# Mutating an antibody Fv against a bacterial GIY-YIG domain protein

The site on this bacterial GIY-YIG domain-containing protein poses a mixed chemical problem. Its strands display tyrosines and histidines, whose rings can both pack and hydrogen-bond, while its helices set aliphatic side chains beside charged and polar ones. An antibody has to cover the nonpolar surface without burying polar groups that lack a partner.

Target sequence: MHYLYIIYSTRLDRYYIGACKDILQRLRRHNSQHRGFTGKADDWHLVYHEAITSKTAAMAREREIKSWKSRRMVENLIAGT

Starting Fv: VH: EVQLVQSGAEVKKPGASVKVSCKASGYTFTTYPAHWVRQAPGQGLEWIGGIILFIGRAIYRRKFQGRVTMTADTSTSTVYMELSSLRSEDTAVYYCAREDNQKFDYWGQGTLVTVSS VL: DVQVTQSPSSLSASVGDRVTITCRSSQSIPDPIALLLTSWYLHKPGKAPQLLIYEISNRASGVPDRFSGSGSGTDFTLTISSLQPEDFATYYCMQPLQLRFTFGQGTKVEIK

Structure prediction before any mutation:
Amino acid sequence: MHYLYIIYSTRLDRYYIGACKDILQRLRRHNSQHRGFTGKADDWHLVYHEAITSKTAAMAREREIKSWKSRRMVENLIAGT
Amino acid sequence: EVQLVQSGAEVKKPGASVKVSCKASGYTFTTYPAHWVRQAPGQGLEWIGGIILFIGRAIYRRKFQGRVTMTADTSTSTVYMELSSLRSEDTAVYYCAREDNQKFDYWGQGTLVTVSS
Amino acid sequence: DVQVTQSPSSLSASVGDRVTITCRSSQSIPDPIALLLTSWYLHKPGKAPQLLIYEISNRASGVPDRFSGSGSGTDFTLTISSLQPEDFATYYCMQPLQLRFTFGQGTKVEIK
Repeated sequence: MHYLYIIYSTRLDRYYIGACKDILQRLRRHNSQHRGFTGKADDWHLVYHEAITSKTAAMAREREIKSWKSRRMVENLIAGT
Repeated sequence: EVQLVQSGAEVKKPGASVKVSCKASGYTFTTYPAHWVRQAPGQGLEWIGGIILFIGRAIYRRKFQGRVTMTADTSTSTVYMELSSLRSEDTAVYYCAREDNQKFDYWGQGTLVTVSS
Repeated sequence: DVQVTQSPSSLSASVGDRVTITCRSSQSIPDPIALLLTSWYLHKPGKAPQLLIYEISNRASGVPDRFSGSGSGTDFTLTISSLQPEDFATYYCMQPLQLRFTFGQGTKVEIK
């Protein structure tokens, strides 16, 4: 099982979109002091996820959402039903 | 210290509306979603809905869709729940709660709403 | 919507007893993340609910070591290793799904 996920940092007021097999392990890594985009904060929390059976499909979904380049569309996805 | 302080008890007639407030302090108000949970006499806890403050949008349990509105006033760090078309089965203690990573870590003291003729 | 069923609905126990409460998700296709985010709450009459366990097995701040959580698949367990007088309460599991939330029906733990 693979996941598309979205995390949010209040300190940065930013979303991060990713794909992985283990969201909780990945969230712990995002909140550690490390290099990379999410290493700039330690207050990331999960606000959205989708379970996807294929790694390829999870990565495609990640690319699709990133391609929107729209905070409003990301927020519509998080809050939508 | 994190605190959620709710408005006082309400007595309403069937068909009326009630608006309960929940004032937050001790944390950055917009960081954390706020939720409303109720317990009717002899019943368990029931999630009603929540407001995602960093988006400014509410999500409601389907059962309450159309009767509940959740709002926030960031200038006073206060969330509100308004429930309309009240029925006797809406008699309950209503709690607000702060959500952190999909768990409710801090709760208000509760507000008794009584709906009777 | 996810349905969450607790077992038992109530139990009678004595101080010092080991108490086990189970929680089962009724999802036809379980979402593993929602299951991993299972949390447990204690609720006493006249008081606000209190978070005990989050993410299946993590104790919330200030929660005594006698409380533990475990689980796999759709089944989750809260265990109180040695029941104390202050532990007589109703216990709820909760499962989130995309910022929507479902409580189990509760388990009332009473003095024998």

All structures here are computed, and every effect on binding is a prediction from the modelled interface rather than a measurement. Antibody residues are marked HC (heavy chain) or LC (light chain), and unmarked residues belong to the target. Numbering runs sequentially along each chain and follows no antibody scheme. Each mutant is built on and compared with the working design, the best one up to that point.

## LC D31A

LC D31, in CDR-L1, rests against H49 and hydrogen-bonds to it. Trimming it to alanine is predicted to impair binding, so the starting Fv remains the working design. The mutant cannot be placed reliably on the target, which leaves its contacts unknown. Loss of the carboxylate that pairs with the histidine is the likely cause.

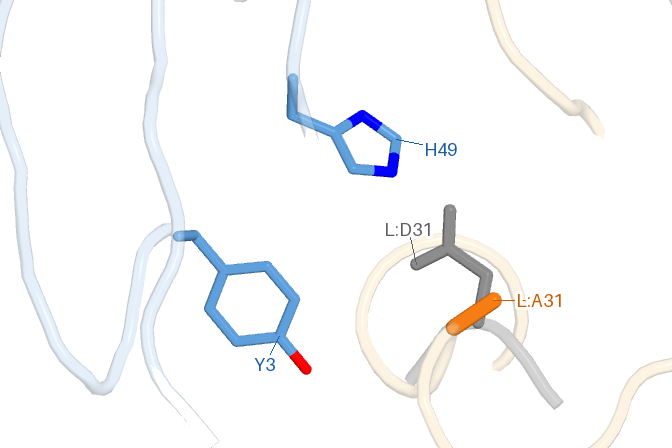
LC D31A beside Y3 and H49, with the old side chain in gray, the new one in orange and target residues in blue. Only one of the repeated predictions is pictured each time, with dashes for its possible hydrogen bonds; only those that persist from model to model count as bonds in the text.

## LC Q98N

LC Q98, in CDR-L3, lies against Y48 and H49 and hydrogen-bonds to the H49 backbone. Asparagine offers the same amide with one less methylene. The modelled interface improves greatly, and this mutant becomes the working design.

LC N98 keeps the backbone bond and the Y48 contact, and it now also hydrogen-bonds to the H49 side chain. The shorter residue probably fits the gap to this strand better, with less flexibility to give up on binding.

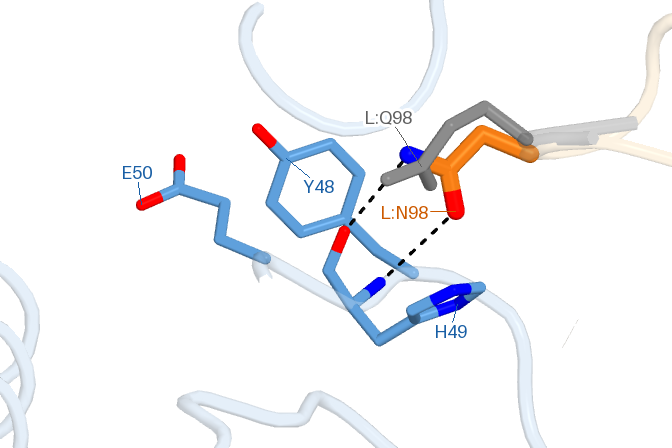
LC Q98N with target residues Y48, H49 and E50.

## HC A34I and LC I33F

HC A34, in CDR-H1, has no stable contact with the target, whereas LC I33, in CDR-L1, touches Y3, I23 and H49. Enlarging them to isoleucine and phenylalanine, respectively, is expected to enhance affinity. Both mutations are carried forward.

LC F33 keeps those partners, reaches L24 and L46, and hydrogen-bonds to Y3 through its backbone. Nearby, LC D31 gains A51, LC P32 shifts from Y3 to M1, and LC L36 leaves L24. The ring plausibly fills the hydrophobic patch between helix and strands more completely, although an indirect contribution from HC I34, still away from the target, cannot be excluded.

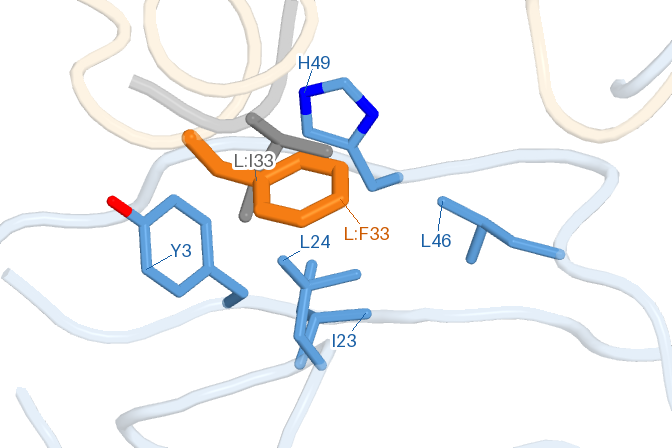
LC I33F among Y3, I23, L24, L46 and H49.

## LC F33L and LC A34S

Leucine replaces the LC F33 ring in that patch, and serine replaces LC A34, which only grazes H49. The calculation disfavors the pair, and the working design stands.

LC L33 lacks the L46 contact and the backbone bond to Y3, and LC S34 makes no lasting contact. LC D31 also loses A51, while HC N101 gains a bond to the L46 backbone. Poorer filling of the patch is a reasonable explanation, but the serine may share the cost.

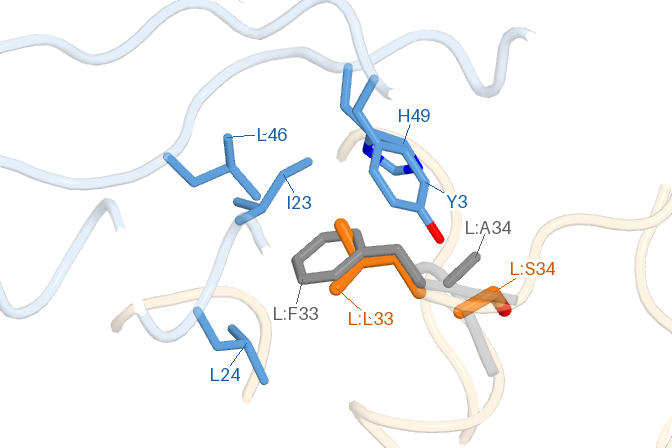
LC F33L and LC A34S with Y3, I23, L24, L46 and H49.

## HC I52T and LC N98G

HC I52, in CDR-H2, brushes I78 and becomes threonine. LC N98, which sits against Y48 and hydrogen-bonds to H49, becomes glycine. Predicted affinity falls sharply, and neither mutation is kept.

No dependable bound structure emerges. Glycine removes the amide and probably loosens CDR-L3, which could account for the loss, though the threonine's part is not separated from it.

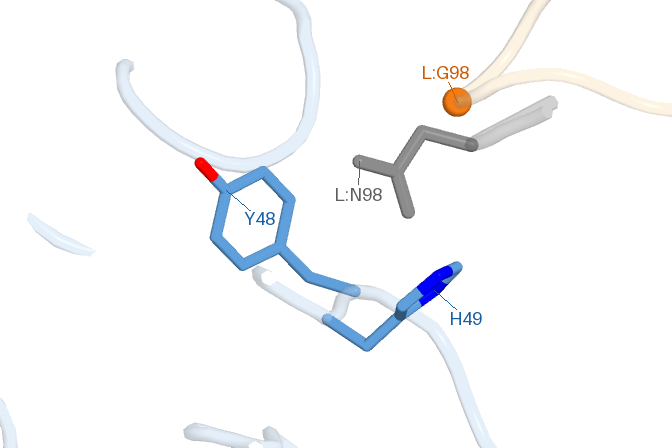
LC N98G near Y48 and H49, with the mutant superimposed on the earlier design's pose.

## HC I55L, LC P30N and LC I56L

HC I55, in CDR-H2, leans on the helical residues E75 and I78. LC P30 skims M1 and A51, and LC I56, in CDR-L2, has no regular partner on the target. Changing both isoleucines to leucine and the proline to asparagine is predicted to improve binding, so all three mutations enter the working design.

In this model HC L55 retains E75 but not I78, while LC N30 and LC L56 stay as peripheral as their predecessors. LC L36 regains L24, and HC R57 loses A79. These contacts do not explain the gain, and no single mutation can take the credit.

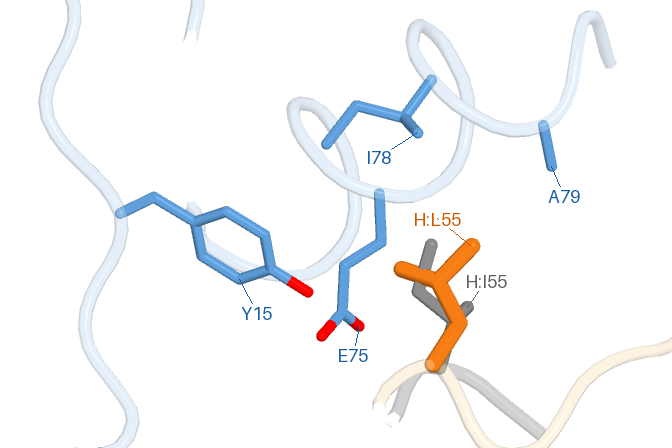
HC I55L with Y15, E75, I78 and A79.

## LC P32T and LC F33I

LC P32, which touches M1, becomes threonine, and LC F33, which spans the patch from Y3 to L46, returns to isoleucine. The modelled interface deteriorates, and the mutant is set aside.

LC T32 hydrogen-bonds to Y3 through backbone and side chain, and LC N30 engages M1 and Y3. LC I33, however, loses L46 and its own bond to Y3. The added polar contacts apparently fail to offset the loss of the ring, the proline's rigidity, or both.

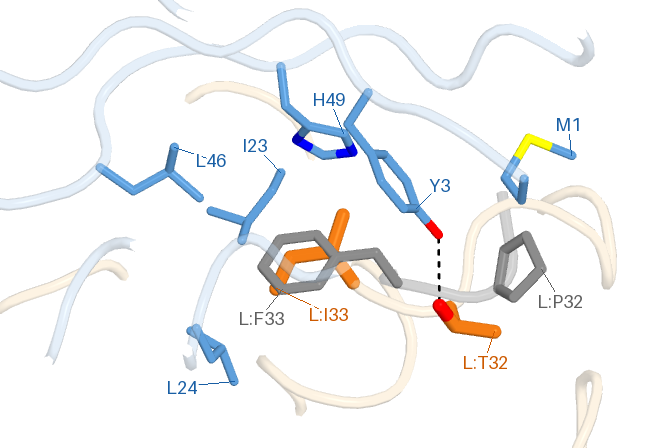
LC P32T and LC F33I with M1, Y3, I23, L24, L46 and H49.

## HC L53F

HC L53 lies in CDR-H2 without consistently touching the target. Phenylalanine here is favored by the calculation and joins the working design.

The new ring makes no stable target contact either, but its neighbors change: HC F54 gains Y15 and HC L55 gains A79. Meanwhile, hydrogen bonds from HC R57 to T81 and from LC N98 to the H49 side chain disappear. The benefit is presumably indirect, with the larger residue adjusting how the loop presents its nonpolar side chains.

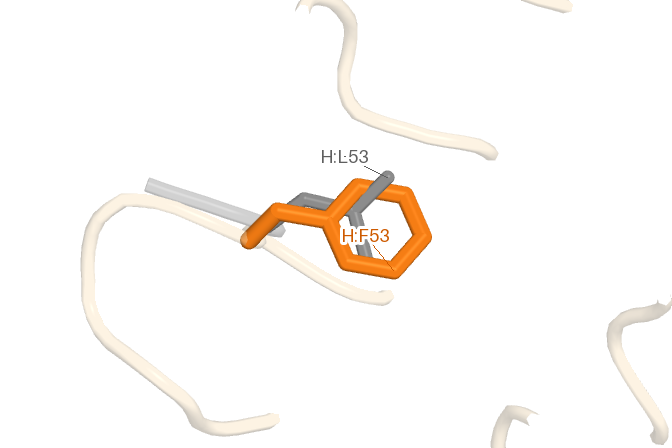
HC L53F, with no target residue near enough to be drawn.

## HC F54Y, LC D31I and LC F33L

HC F54, nestled against Y8, Y15 and V47, gains a hydroxyl. Isoleucine replaces LC D31, which bonds to H49 and touches A51, and leucine replaces LC F33 in the patch around I23. Together the mutations are expected to reduce affinity severely, and none is retained.

HC Y54 keeps its packing and adds a backbone bond to Y15. LC I31 comes away from the target, and LC L33 loses L24 and the bond to Y3. The contacts point mainly to CDR-L1, in agreement with LC D31A, but the tyrosine cannot be judged separately.

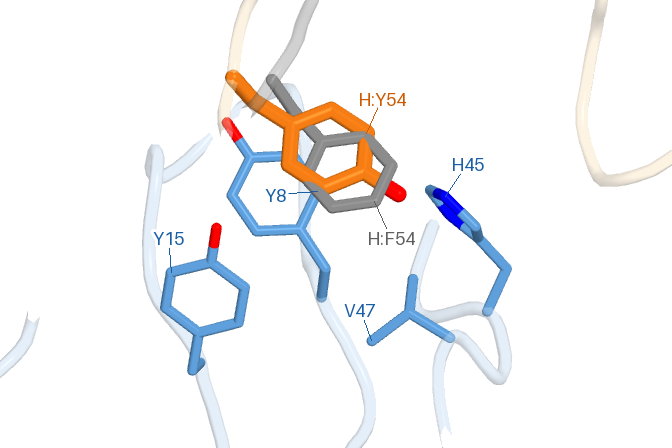
HC F54Y among Y8, Y15, H45 and V47.

## LC L99V

LC L99, in CDR-L3, contacts I78. Shortening it to valine leaves predicted binding essentially unchanged, and the working design keeps leucine. Valine still reaches I78, and HC F54 picks up a backbone bond to Y15. Either aliphatic side chain seems sufficient for this contact.

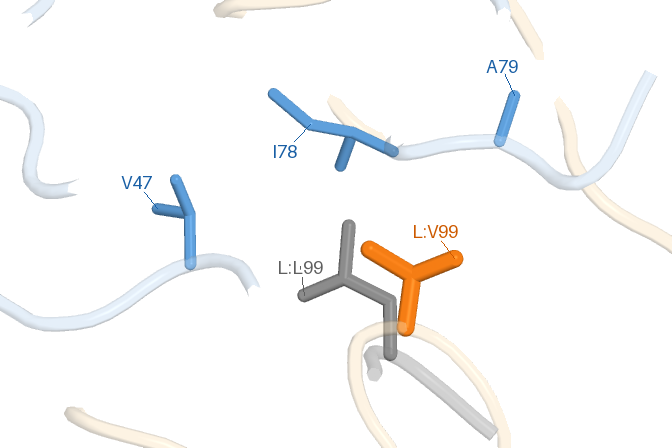
LC L99V beside V47, I78 and A79.

## HC L55S and LC F33Y

HC L55, now lying along E75, I78 and A79, becomes serine, and LC F33 becomes tyrosine within its hydrophobic patch. The calculation strongly disfavors this mutant, so it is dropped.

HC S55 scarcely reaches E75, and the adjacent HC F54 loses Y15 and V47. LC Y33 holds Y3, I23 and L24 but gives up L46, H49 and the backbone bond. Both mutations add polarity where nonpolar groups were packed, and the small serine may also leave CDR-H2 poorly seated.

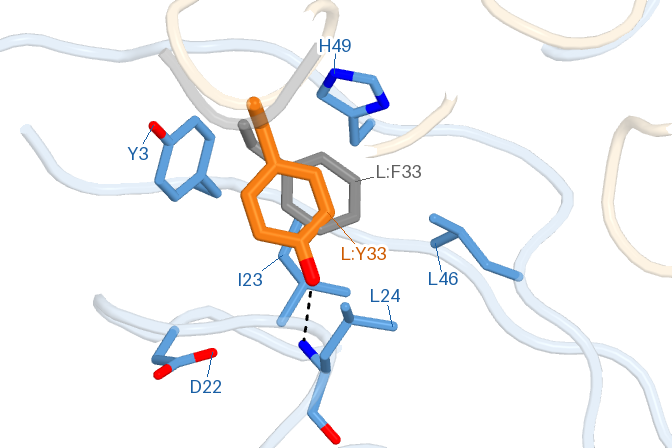
LC F33Y with Y3, D22, I23, L24, L46 and H49.

## HC I59V, LC F33Y and LC R100Y

The same tyrosine at LC F33 now comes with valine for HC I59, which touches A79, and tyrosine for LC R100, which hydrogen-bonds to the A79 backbone. This combination is predicted to impair binding and is not adopted.

Here LC Y33 preserves all the phenylalanine's contacts, so the hydroxyl need not disrupt the patch. HC V59 still meets A79, but LC Y100 has no persistent contact. Losing arginine's bond at the helix end is the most visible explanation, though it is not tested alone.

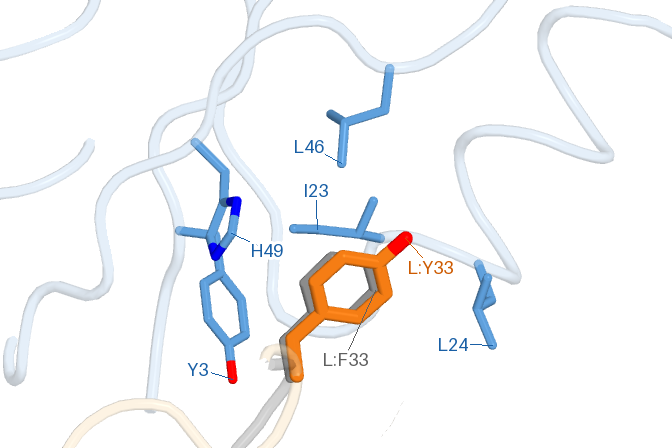
LC F33Y surrounded by Y3, I23, L24, L46 and H49.

## HC R57F, LC F33M and LC L37K

HC R57, which hydrogen-bonds to N76 and touches A79, becomes phenylalanine. Methionine replaces the LC F33 ring in the patch, and lysine replaces LC L37 at the fringe of H49. Affinity is expected to drop, and the working design is unchanged.

HC F57 lies against E75, I78 and A79 but cannot make the N76 bond, and HC F54 slips from Y15 and V47 toward H45. LC M33 keeps only L24 and L46, while LC K37 finds no steady partner. Both the displaced CDR-H2 and the thinner CDR-L1 packing may contribute.

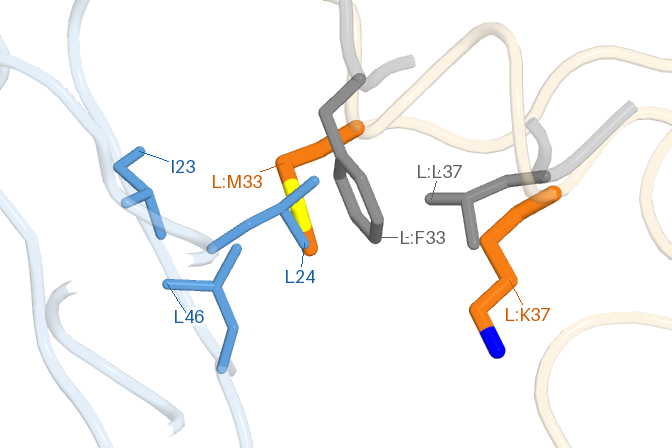
LC F33M and LC L37K near I23, L24 and L46, with the earlier binder superimposed on the new pose.

## LC P32E and LC F33L

Glutamate replaces LC P32 next to M1, and leucine again replaces LC F33 between Y3 and L46. The modelled interface worsens, so both mutations are discarded.

LC E32 leaves M1 and takes over the backbone bond to Y3. LC L33 touches the same residues as phenylalanine did, so lost reach cannot explain this result. Leucine may pack less fully than a flat ring, or the loop may miss its proline.

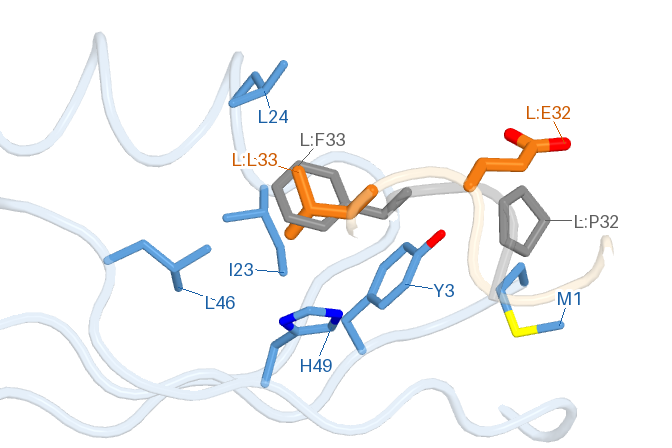
LC P32E and LC F33L with M1, Y3, I23, L24, L46 and H49.

## HC R57F and LC N98Q

HC R57, the partner of N76 and A79, becomes phenylalanine, while LC N98, which contacts Y48 and bonds to the H49 backbone, reverts to glutamine. The pair is disfavored by the calculation and is not kept.

HC F57 touches only A79 and LC Q98 only Y48, with neither forming a hydrogen bond. HC L55 also loses I78 and A79. The missing polar contacts are a likely cause, and the result agrees with the earlier preference for asparagine.

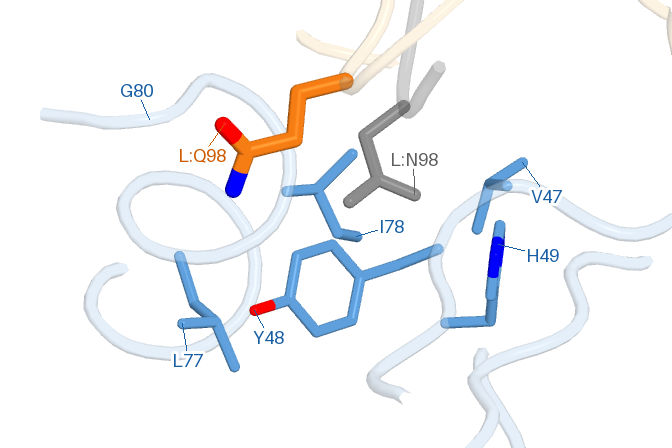
LC N98Q with V47, Y48, H49, L77, I78 and G80.

## The resulting design and what the target wants

The best design overall is the working design reached with HC L53F. It carries HC A34I, L53F and I55L together with LC P30N, I33F, I56L and Q98N. Its interface is modelled with confidence, and it is predicted to bind far better than the starting Fv.

Final Fv: VH: EVQLVQSGAEVKKPGASVKVSCKASGYTFTTYPIHWVRQAPGQGLEWIGGIIFFLGRAIYRRKFQGRVTMTADTSTSTVYMELSSLRSEDTAVYYCAREDNQKFDYWGQGTLVTVSS VL: DVQVTQSPSSLSASVGDRVTITCRSSQSINDPFALLLTSWYLHKPGKAPQLLIYELSNRASGVPDRFSGSGSGTDFTLTISSLQPEDFATYYCMQPLNLRFTFGQGTKVEIK

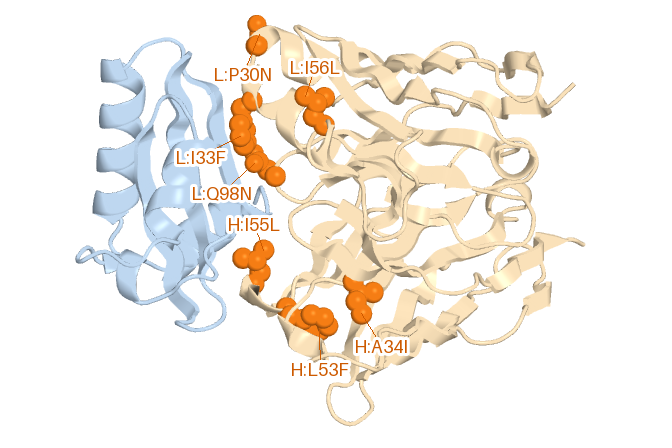
The whole final complex, with the target in pale blue, the binder in pale orange and side chains that differ from the start as orange spheres.

Around H49, the predictions favor short polar side chains: aspartate at LC 31 for the histidine ring and asparagine at LC 98 for its backbone. Single mutations support both choices. For the patch formed by Y3, I23, L24, L46 and H49, they favor phenylalanine at LC 33, preceded by proline. Every mutant that replaces this ring fares worse in the calculation, although each also carries other mutations.

In CDR-H2, the favored arrangement puts the aromatic HC F54 on Y8, Y15 and V47, with the aliphatic HC L55 and HC I59 along the helix from E75 to A79. Phenylalanine is preferred to leucine at HC 53 despite making no steady contact. Arginines at HC 57 and LC 100 supply hydrogen bonds to N76 and the A79 backbone, while LC 99 accepts leucine or valine against I78.

The predictions argue against a nonpolar residue at LC 31 and a longer amide at LC 98. On the weaker evidence of combined mutations, they also discourage glycine at LC 98, a small polar residue at HC 55, and aromatic replacements for either arginine.